Client: How can an antibody grip a surface where greasy side chains lie among charges and polar loops? My target is a glycosyl hydrolase 115 C-terminal domain-containing protein from Clostridiaceae, possibly just one domain.

Target: MDVAIKFPICNIIACEDIAINSEQKMYICNPFTGSSGKIMKRFFTYTVIQGIPNGEQIFKIQLLDSGNKLVKQTDETKVKVEENLIRAKTQWTNIMFQQSGEHSLRVLLKCNNFFEVIGSSNLYIK

Starting antibody Fv: VH: EVQLQESGPGLVKPGGSLSLSCAASGFSISKYRLSWVRQTPERGLEWVAYIGVFLNTSYAPSTVKGRFTVSRDNAKNTLYLQMNSLTSEDTAVYYCAANNVRRRLLKEYWGQGTLVTVSS VL: DIQMTQSPASLSASVGDRVTITCRASENIEDYLAWYQQKPGKSPKLLVYNADTLQEGVPSRFSGSGSGTDFSLTISSLQPEDFATYYCQHNSVDTITFGSGTKLEIK

Predicted starting complex, target first:
């Protein structure tokens, strides 16, 4: 590990469920990178942002179609960051895709007057 | 004390290439989104490209996409623009600009601009 | 792509006048709109961001308003140093779009 890894790192994963056992351990259940159908009744995303400054941060997540048009996005989420880390689970319900092909989930961090893309992952919709 | 300085003016024939640089002093670019904006009297201000803190890039549609490449070197505190396949429509004053990504006080810095002329 | 239609293209006014410049977006941009001032031979200067938030150091005679598609910049009492070109700007995640500019001249 060297000094160049000090930039924030963002990972986002789609999955069918996120469970927490009696020992407070988190499980990402059945992660996936696509869907065989154009309707997803419910799924989750798990987002980890490492190396983010402590204090108040605002982020949101966008789901874009294969033409980069917005399918759905979350509300802005205000988080008080500690230990330079955000871990977030997000529930997505009643998502209806109008197009096939490679869709994207992207994570946006609020700056003063703009949102910056800090991470993404793809979802293929058949 | 804070300064952004574009490389000196350039003259290039149509179809040619040119690299611009923008050196920062008095602050570190590592926490800034960096942008190129160009200007002519006829078209006014026109955004060209940006490169974010997370190395995410974006380019103005169709007029510059595929011909221009933006990059940054945080160790040299410098922003770059590689311009290829230039046409006379690319003649403009090119500014670099920096916007902080912190949510405290908004800070925005601009260079003085450098003229790029594409002429046969 | 989002187009920003700015009007008027030019405007003549006297010191002390109240001046309003408008900007219309081709689609709903919420409040993600900024106003810039540029004097000849100088780089642009940010005046207002997020539609109505005044940048630090900008005189209080400047104000922005609007949301959605229709926005305005108002100078409540024009000063000699305010004669310049004004641009609106939308900053989306993927693109940045400037208006065509409004040149404000001394009458």
């Amino acid at each position: 590990m060297d000094v160049a890894i000090k930039f924030p790192i963002c990972n986002i994963i789609a999955c069918e469920d996120i469970a927490i056992n009696s020992e407070q351990k988190m499980y990402i259940c059945n992660p996936f990178t696509g869907s065989s159908g154009k309707i997803m009744k419910r799924f989750f995303t798990y987002t980890v942002i490492q190396g983010i400054p402590n204090g108040e941060q605002i982020f949101k997540i966008q789901l874009l179609d294969s033409g980069n048009k917005l399918v759905k996005q979350t509300d802005e989420t205000k988080v008080k960051v500690e230990e330079n880390l955000i871990r977030a689970k997000t529930q997505w319900t009643n998502i209806m895709f109008q197009q096939s092909g490679e869709h994207s989930l992207r994570v946006l961090l609020k700056c003063n007057n703009f949102f910056e893309v800090i991470g993404s992952s793809n979802l293929y919709i058949k | 004390e804070v300064q952004l300085q574009e490389s000196g003016p350039g003259l290039v024939k149509p179809g040619g290439s040119l690299s611009l640089s923008c050196a920062a002093s008095g602050f570190s670019i590592s926490k800034y989104r960096l942008s190129w904006v160009r200007q002519t009297p006829e078209r006014g201000l026109e955004w060209v490209a940006y490169i974010g803190v997370f190395l995410n890039t974006s380019y103005a549609p169709s007029t510059v996409k595929g011909r221009f490449t933006v990059s940054r070197d945080n160790a040299k505190n410098t922003l770059y623009l590689q311009m290829n396949s230039l046409t006379s429509e690319d003649t403009a004053v090119y500014y670099c600009a920096a916007n902080n990504v912190r949510r405290r006080l908004l800070k925005e810095y601009w260079g003085q601009g450098t003229l790029v002329t594409v002429s046969s | 792509d989002i187009q920003m239609t700015q009007s008027p293209a030019s405007l003549s006014a006297s010191v002390g006048d109240r001046v309003t410049i408008t900007c219309r977006a081709s689609e709903n941009i919420e409040d993600y709109l900024a106003w810039y001032q540029q004097k000849p031979g100088k780089s642009p200067k940010l005046l207002v961001y997020n539609a109505d938030t005044l940048q630090e150091g900008v005189p209080s005679r400047f104000s922005g308003s609007g949301s959605g598609t229709d926005f305005s910049l108002t100078i409540s009492s024009l000063q000699p140093e305010d004669f310049a070109t004004y641009y609106c700007q939308h900053n989306s995640v993927d693109t940045i779009t400037f208006g065509s500019g409004t040149k404000l001249e001394i009458k």

Consultant: It must cover nonpolar surface while leaving polar groups with partners or water. Every structure and binding effect here is inferred by computation, not measured. H: and L: mark the antibody's heavy and light chains, target residues have no prefix, and numbering is sequential along each chain.

Client: L:Asn50, in CDR-L2, grazes Asn112 and Asn113. Is L:p.Asn50Tyr worth synthesizing for tighter binding?

Consultant: No, it is predicted to bind far worse, so the start remains the running best. No reliable pose emerges. The ring may be too bulky beside this loop, but there are no contacts to confirm that.

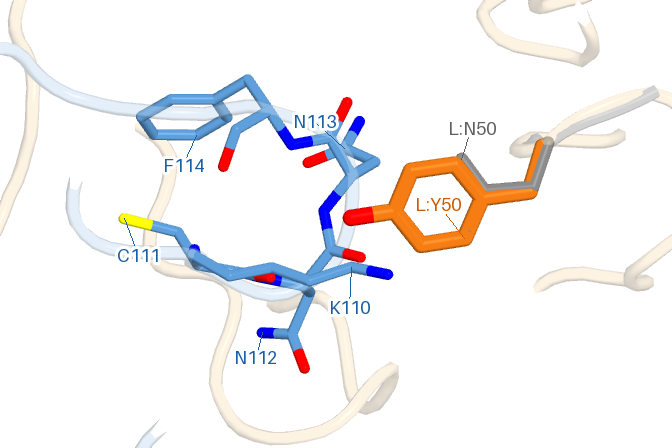
L:p.Asn50Tyr laid onto the earlier pose near Lys110 through Phe114, with the old side chain gray, the new orange and target residues blue. Only one of the repeated predictions is pictured each time, with dashes for its possible hydrogen bonds; only those that persist from model to model count as bonds in the text.

Client: H:Arg102, in CDR-H3, hydrogen-bonds to Asn112 through its backbone. Describe the change in predicted affinity from H:p.Arg102Trp.

Consultant: Predicted affinity rises sharply, making this the running best. The tryptophan lies against Pro8, Ile52, Pro53 and Leu109, a nonpolar patch that probably suits a broad ring better than a charge. H:Phe54 also gains Ile9, Cys10 and Ile49 while leaving Glu116, though H:Val101 loses Phe114 and L:Tyr32 loses its hydrogen bond to Glu76.

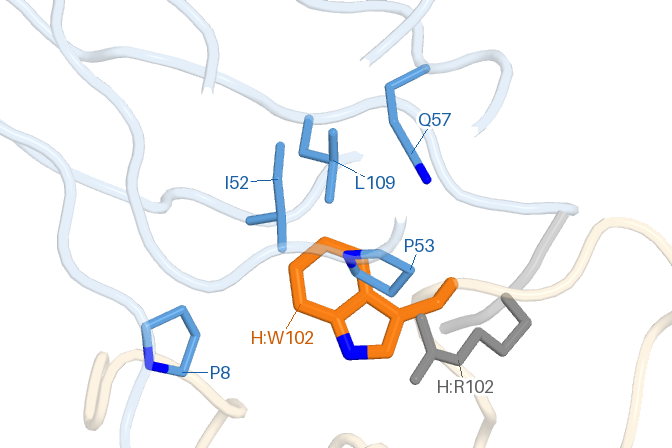
H:p.Arg102Trp with Pro8, Ile52, Pro53, Gln57 and Leu109.

Client: H:Asn99, also in CDR-H3, rests against Phe114. Is binding lost with H:p.Asn99Asp?

Consultant: Yes, predicted binding declines steeply, and the change is dropped. The variant has no dependable pose. Since aspartate is nearly the same shape, the likely cost is burying a negative charge beside an aromatic ring.

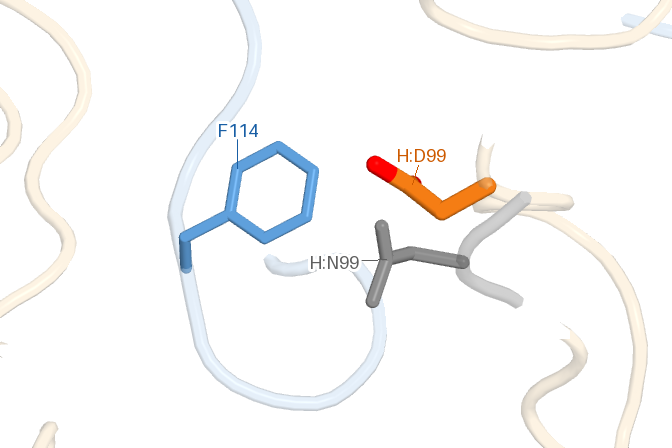
H:p.Asn99Asp with Phe114.

Client: H:Phe54, in CDR-H2, touches Pro8, Ile9, Cys10, Ile49 and Ile118. Would H:p.Phe54Tyr outcompete the running best?

Consultant: No, it is expected to lose. The pose shifts, with the tyrosine touching Phe7 and Ile118 and hydrogen-bonding to the Pro8 backbone. H:Leu55 and H:Asn74 lose Phe7, and H:Asn56 loses its bond to Val117. Satisfying the hydroxyl may pull the ring out of its nonpolar seat, so phenylalanine stays.

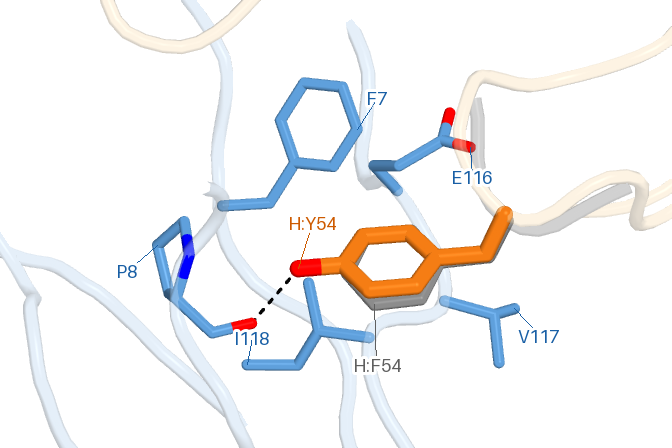
H:p.Phe54Tyr near Phe7, Pro8 and Ile118, with the old binder laid onto the new pose.

Client: Framework residue L:Tyr49 leans on Asn113. Is it correct that L:p.Tyr49His outperforms the running best?

Consultant: No, it underperforms by a large predicted margin and is set aside. Histidine still meets Asn113, but H:Phe54 loses Ile9, Cys10 and Ile49, and L:Glu30 approaches the like-charged Glu76. A smaller, more polar ring may support the interface less well.

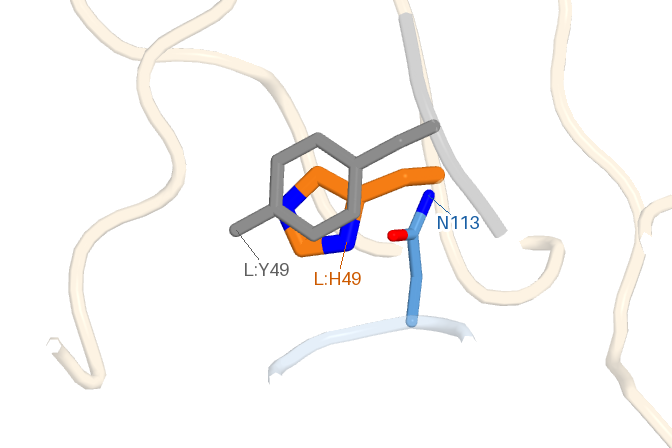
L:p.Tyr49His with Asn113.

Client: L:Asn91, in CDR-L3, contacts Phe114. Does L:p.Asn91Phe hurt binding?

Consultant: Yes, it hurts modelled binding, so asparagine stays. The ring reaches Asn113, Phe114 and Phe115, yet the pose moves and H:Phe54 again loses Ile9, Cys10 and Ile49. Extra bulk here seems to buy local contact at the expense of fit elsewhere.

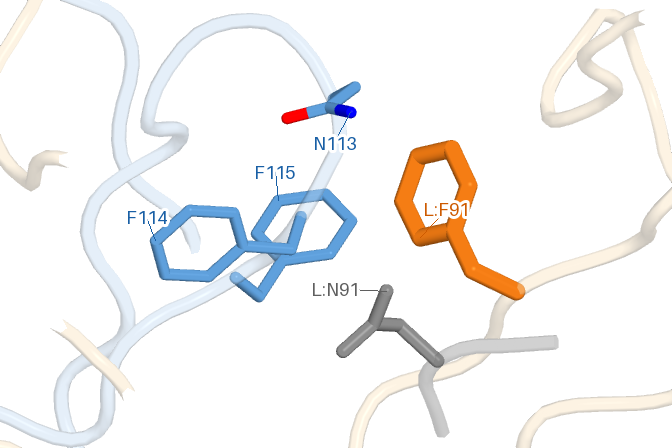
L:p.Asn91Phe with Asn113, Phe114 and Phe115.

Client: H:Gly52, in CDR-H2, only brushes Glu116. Is H:p.Gly52Arg worth making for tighter binding?

Consultant: No, it is predicted to bind far worse, and glycine stays. Arginine contacts Val117 and forms a salt bridge with Glu116, but sits near the positive Arg106. In the shifted pose, H:Arg33 loses its own bridge to Glu116, and H:Phe54 loses Ile9 and Cys10. The newcomer probably crowds a site whose charge already has a partner.

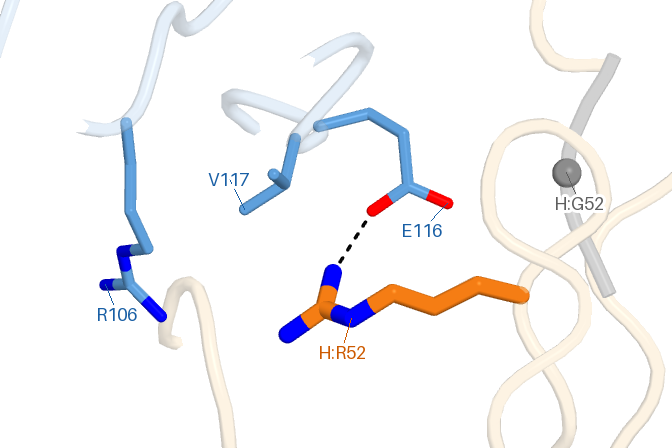
H:p.Gly52Arg with Arg106, Glu116 and Val117.

Client: L:Tyr32, in CDR-L1, lies against Phe115. What happens to predicted affinity with L:p.Tyr32Trp?

Consultant: Predicted affinity rises, and this becomes the running best. Tryptophan keeps Phe115 and adds Asn113 and Phe114. Its larger face likely covers more of this aromatic stretch without disturbing other contacts.

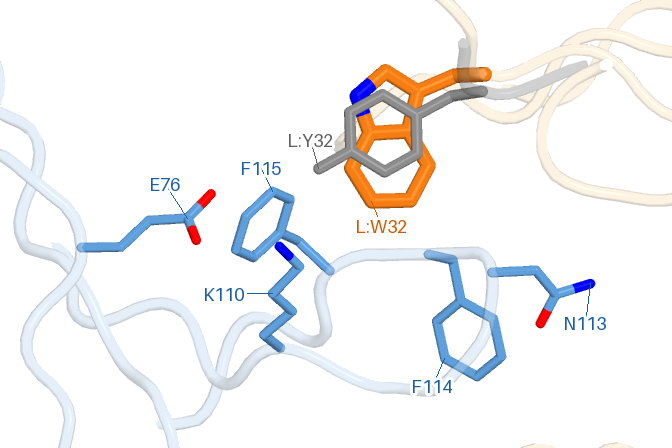
L:p.Tyr32Trp with Glu76, Lys110, Asn113, Phe114 and Phe115.

Client: The backbone of H:Arg104, in CDR-H3, hydrogen-bonds to Asn112. Is binding lost with H:p.Arg104Pro?

Consultant: No, predicted binding is preserved, though the running best stands. Proline scarcely reaches Asn112, and H:Asn100 loses its bond there, while the H:Leu105 backbone gains one and H:Trp102 reaches Gln57. These exchanges may cancel out.

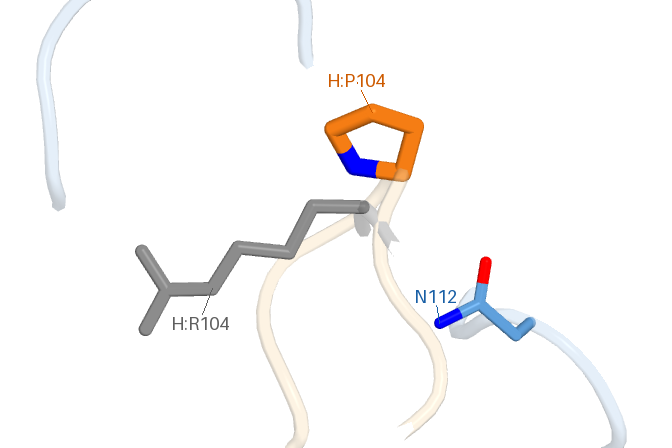
H:p.Arg104Pro with Asn112.

Client: H:Val53, in CDR-H2, makes a backbone hydrogen bond to Glu116. Would H:p.Val53Ala outcompete the running best?

Consultant: No, the prediction is that it loses, so valine stays. The backbone bond survives, but neighbouring H:Phe54 loses Ile9, Cys10 and Ile49. Valine's branched side chain may help hold that ring in place.

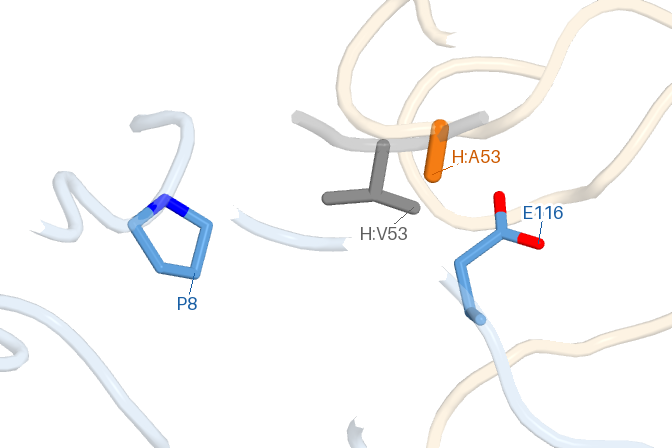
H:p.Val53Ala with Pro8 and Glu116.

Client: H:p.Asn99Asp comes up again, now with L:Trp32 present and H:Asn99 still against Phe114. Is it correct that this variant outperforms the running best?

Consultant: No, it is computed to underperform badly and is dropped again. Once more no trustworthy pose appears, consistent with a charge being unwelcome here.

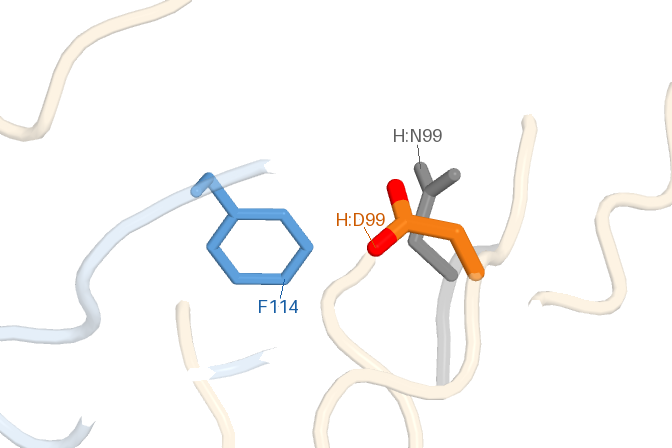
H:p.Asn99Asp laid onto the earlier pose beside Phe114.

Client: H:Lys31, in CDR-H1, has no steady target contact, while in CDR-H3, H:Asn100 and the H:Arg104 backbone hydrogen-bond to Asn112. Does H:p.Lys31Asn/p.Asn100Trp/p.Arg104Pro hurt binding?

Consultant: No, it helps predicted binding, and all three enter the running best. H:Asn31 makes no steady contact either, H:Trp100 skims Phe114, and H:Pro104 keeps the backbone bond to Asn112. H:Val101 gains Leu109 and Phe114, H:Trp102 gains Gln57, and L:Asn50 loses Asn113. CDR-H3 may settle more snugly, but no single change can take the credit; proline alone looks neutral.

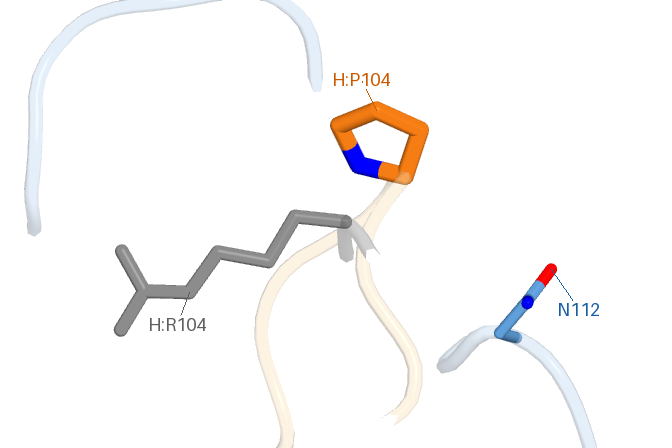
H:p.Arg104Pro, one of this trial's changes, with Asn112.

Client: Back to L:Tyr49, against Asn113. Is L:p.Tyr49Phe worth synthesizing for a tighter grip?

Consultant: Probably not; predicted binding looks unchanged, and tyrosine stays. Phenylalanine keeps the Asn113 contact. Taken with the histidine trial, this suggests that the six-membered ring matters more than the hydroxyl.

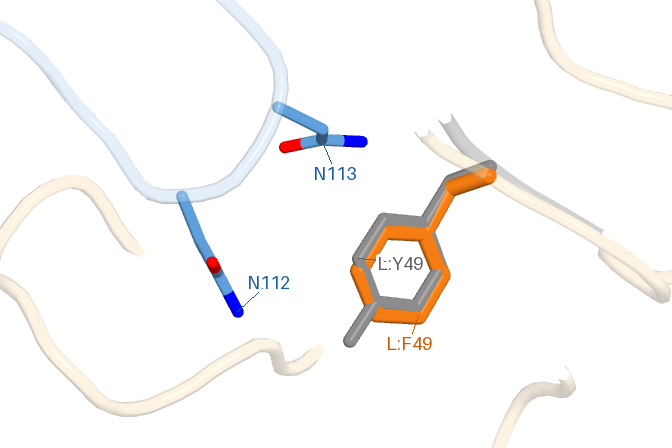
L:p.Tyr49Phe with Asn112 and Asn113.

Client: H:Leu106, in CDR-H3, sits against Asn112 and Asn113. Describe the effect of H:p.Leu106Ile on predicted affinity.

Consultant: Predicted affinity holds steady, and leucine is retained. Isoleucine touches the same residues, so the exact branching appears unimportant.

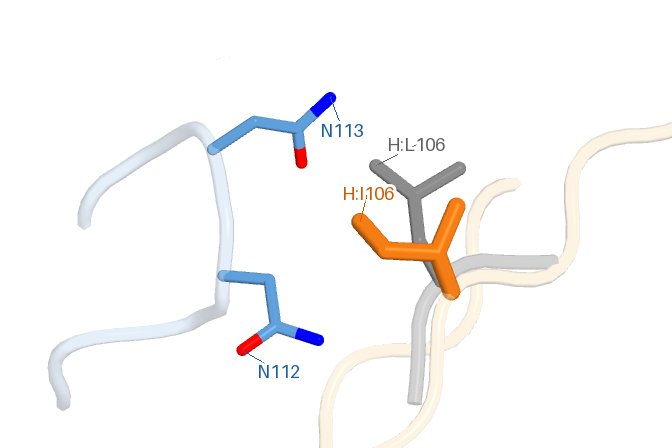
H:p.Leu106Ile with Asn112 and Asn113.

Client: L:Val93, in CDR-L3, contacts Leu108 and Phe115. Is binding lost with L:p.Val93Glu?

Consultant: No, modelled binding is preserved, without displacing the running best. Glutamate keeps both contacts and adds a salt bridge to Lys60 and a hydrogen bond to Gln62. The cost of stripping water from these groups may offset the new pairings.

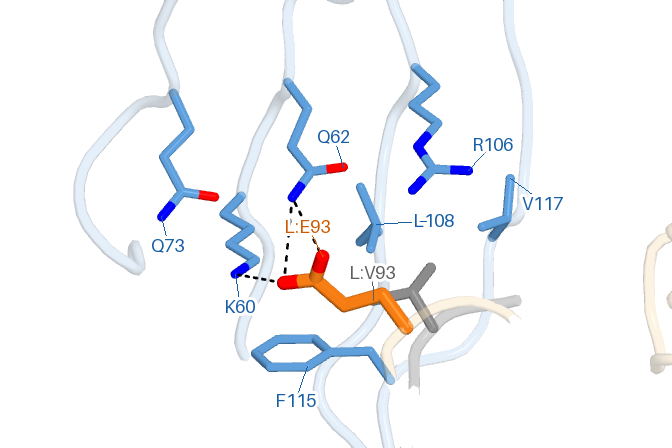
L:p.Val93Glu with Lys60, Gln62, Leu108 and Phe115.

Client: H:Leu105, in CDR-H3, hardly meets Asn112. Would H:p.Leu105Ser outcompete the running best?

Consultant: Plausibly not; they are predicted to be evenly matched, so leucine stays. Serine's backbone hydrogen-bonds to Asn112, and H:Arg103 gains a bond there too. Such bonds may merely replace ones made with water.

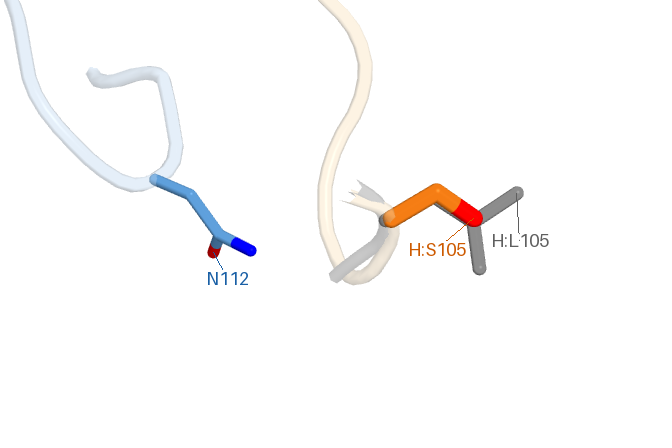
H:p.Leu105Ser with Asn112.

Client: L:Trp32 now touches Lys110, Asn113, Phe114 and Phe115. In CDR-L3, L:Asn91 contacts Phe114 and L:Asp94 forms a salt bridge with Arg106. Is it correct that L:p.Trp32Tyr/p.Asn91Ile/p.Asp94Glu outperforms the running best?

Consultant: No, predicted performance is on par, and none of these changes is kept. L:Tyr32 touches only Phe115, L:Ile91 keeps Phe114, and L:Glu94 keeps the bridge. Elsewhere, H:Val101 loses Leu109 and L:Val93 loses Phe115, while H:Arg103 bonds to Asn112 and L:Asn50 regains Asn113. The accompanying changes might compensate for the smaller ring, but their effects cannot be separated.

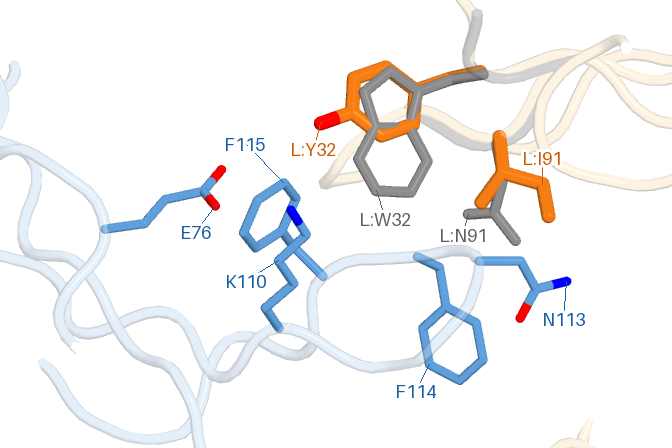
L:p.Trp32Tyr/p.Asn91Ile with Glu76, Lys110, Asn113, Phe114 and Phe115.

Client: Which design is best overall?

Consultant: The one carrying H:p.Lys31Asn/p.Asn100Trp/p.Arg102Trp/p.Arg104Pro and L:p.Tyr32Trp. It is predicted to bind far better than the start, with a confidently modelled interface.

Final design: VH: EVQLQESGPGLVKPGGSLSLSCAASGFSISNYRLSWVRQTPERGLEWVAYIGVFLNTSYAPSTVKGRFTVSRDNAKNTLYLQMNSLTSEDTAVYYCAANWVWRPLLKEYWGQGTLVTVSS VL: DIQMTQSPASLSASVGDRVTITCRASENIEDWLAWYQQKPGKSPKLLVYNADTLQEGVPSRFSGSGSGTDFSLTISSLQPEDFATYYCQHNSVDTITFGSGTKLEIK

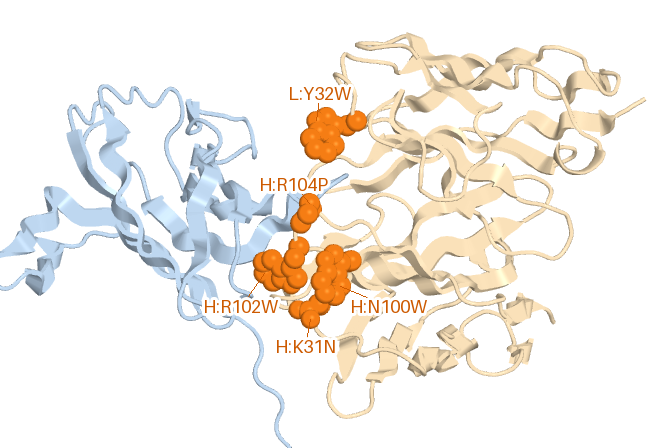
The whole final complex, with the target pale blue, the binder pale orange and side chains that differ from the start as orange spheres.

Client: What does this target want from a binder?

Consultant: The predictions favor aromatic side chains on its nonpolar patches: H:Trp102 against Ile52, Pro53 and Leu109; H:Phe54 among Pro8, Ile9, Cys10, Ile49 and Ile118; and L:Trp32 across Asn113 through Phe115, although tyrosine there keeps pace in one combination. H:Phe54 loses contacts in several weaker variants, so its seat looks worth protecting, with tiny H:Gly52 and branched H:Val53 beside it.

Around these, they favor a neutral residue like H:Asn99 by Phe114, tyrosine or phenylalanine at L:49, and leucine or isoleucine at H:106. The modelled interface also pairs H:Arg33 with Glu116 and an acid at L:94 with Arg106, though no trial isolates the worth of those bridges.

They disfavor aspartate at H:99, arginine at H:52, alanine at H:53, a ring hydroxyl at H:54, histidine at L:49, and bulky rings at L:50 or L:91. Extra hydrogen bonds and salt bridges alone bring no clear predicted gain. The predictions chiefly favor broader nonpolar contact that leaves the existing fit intact.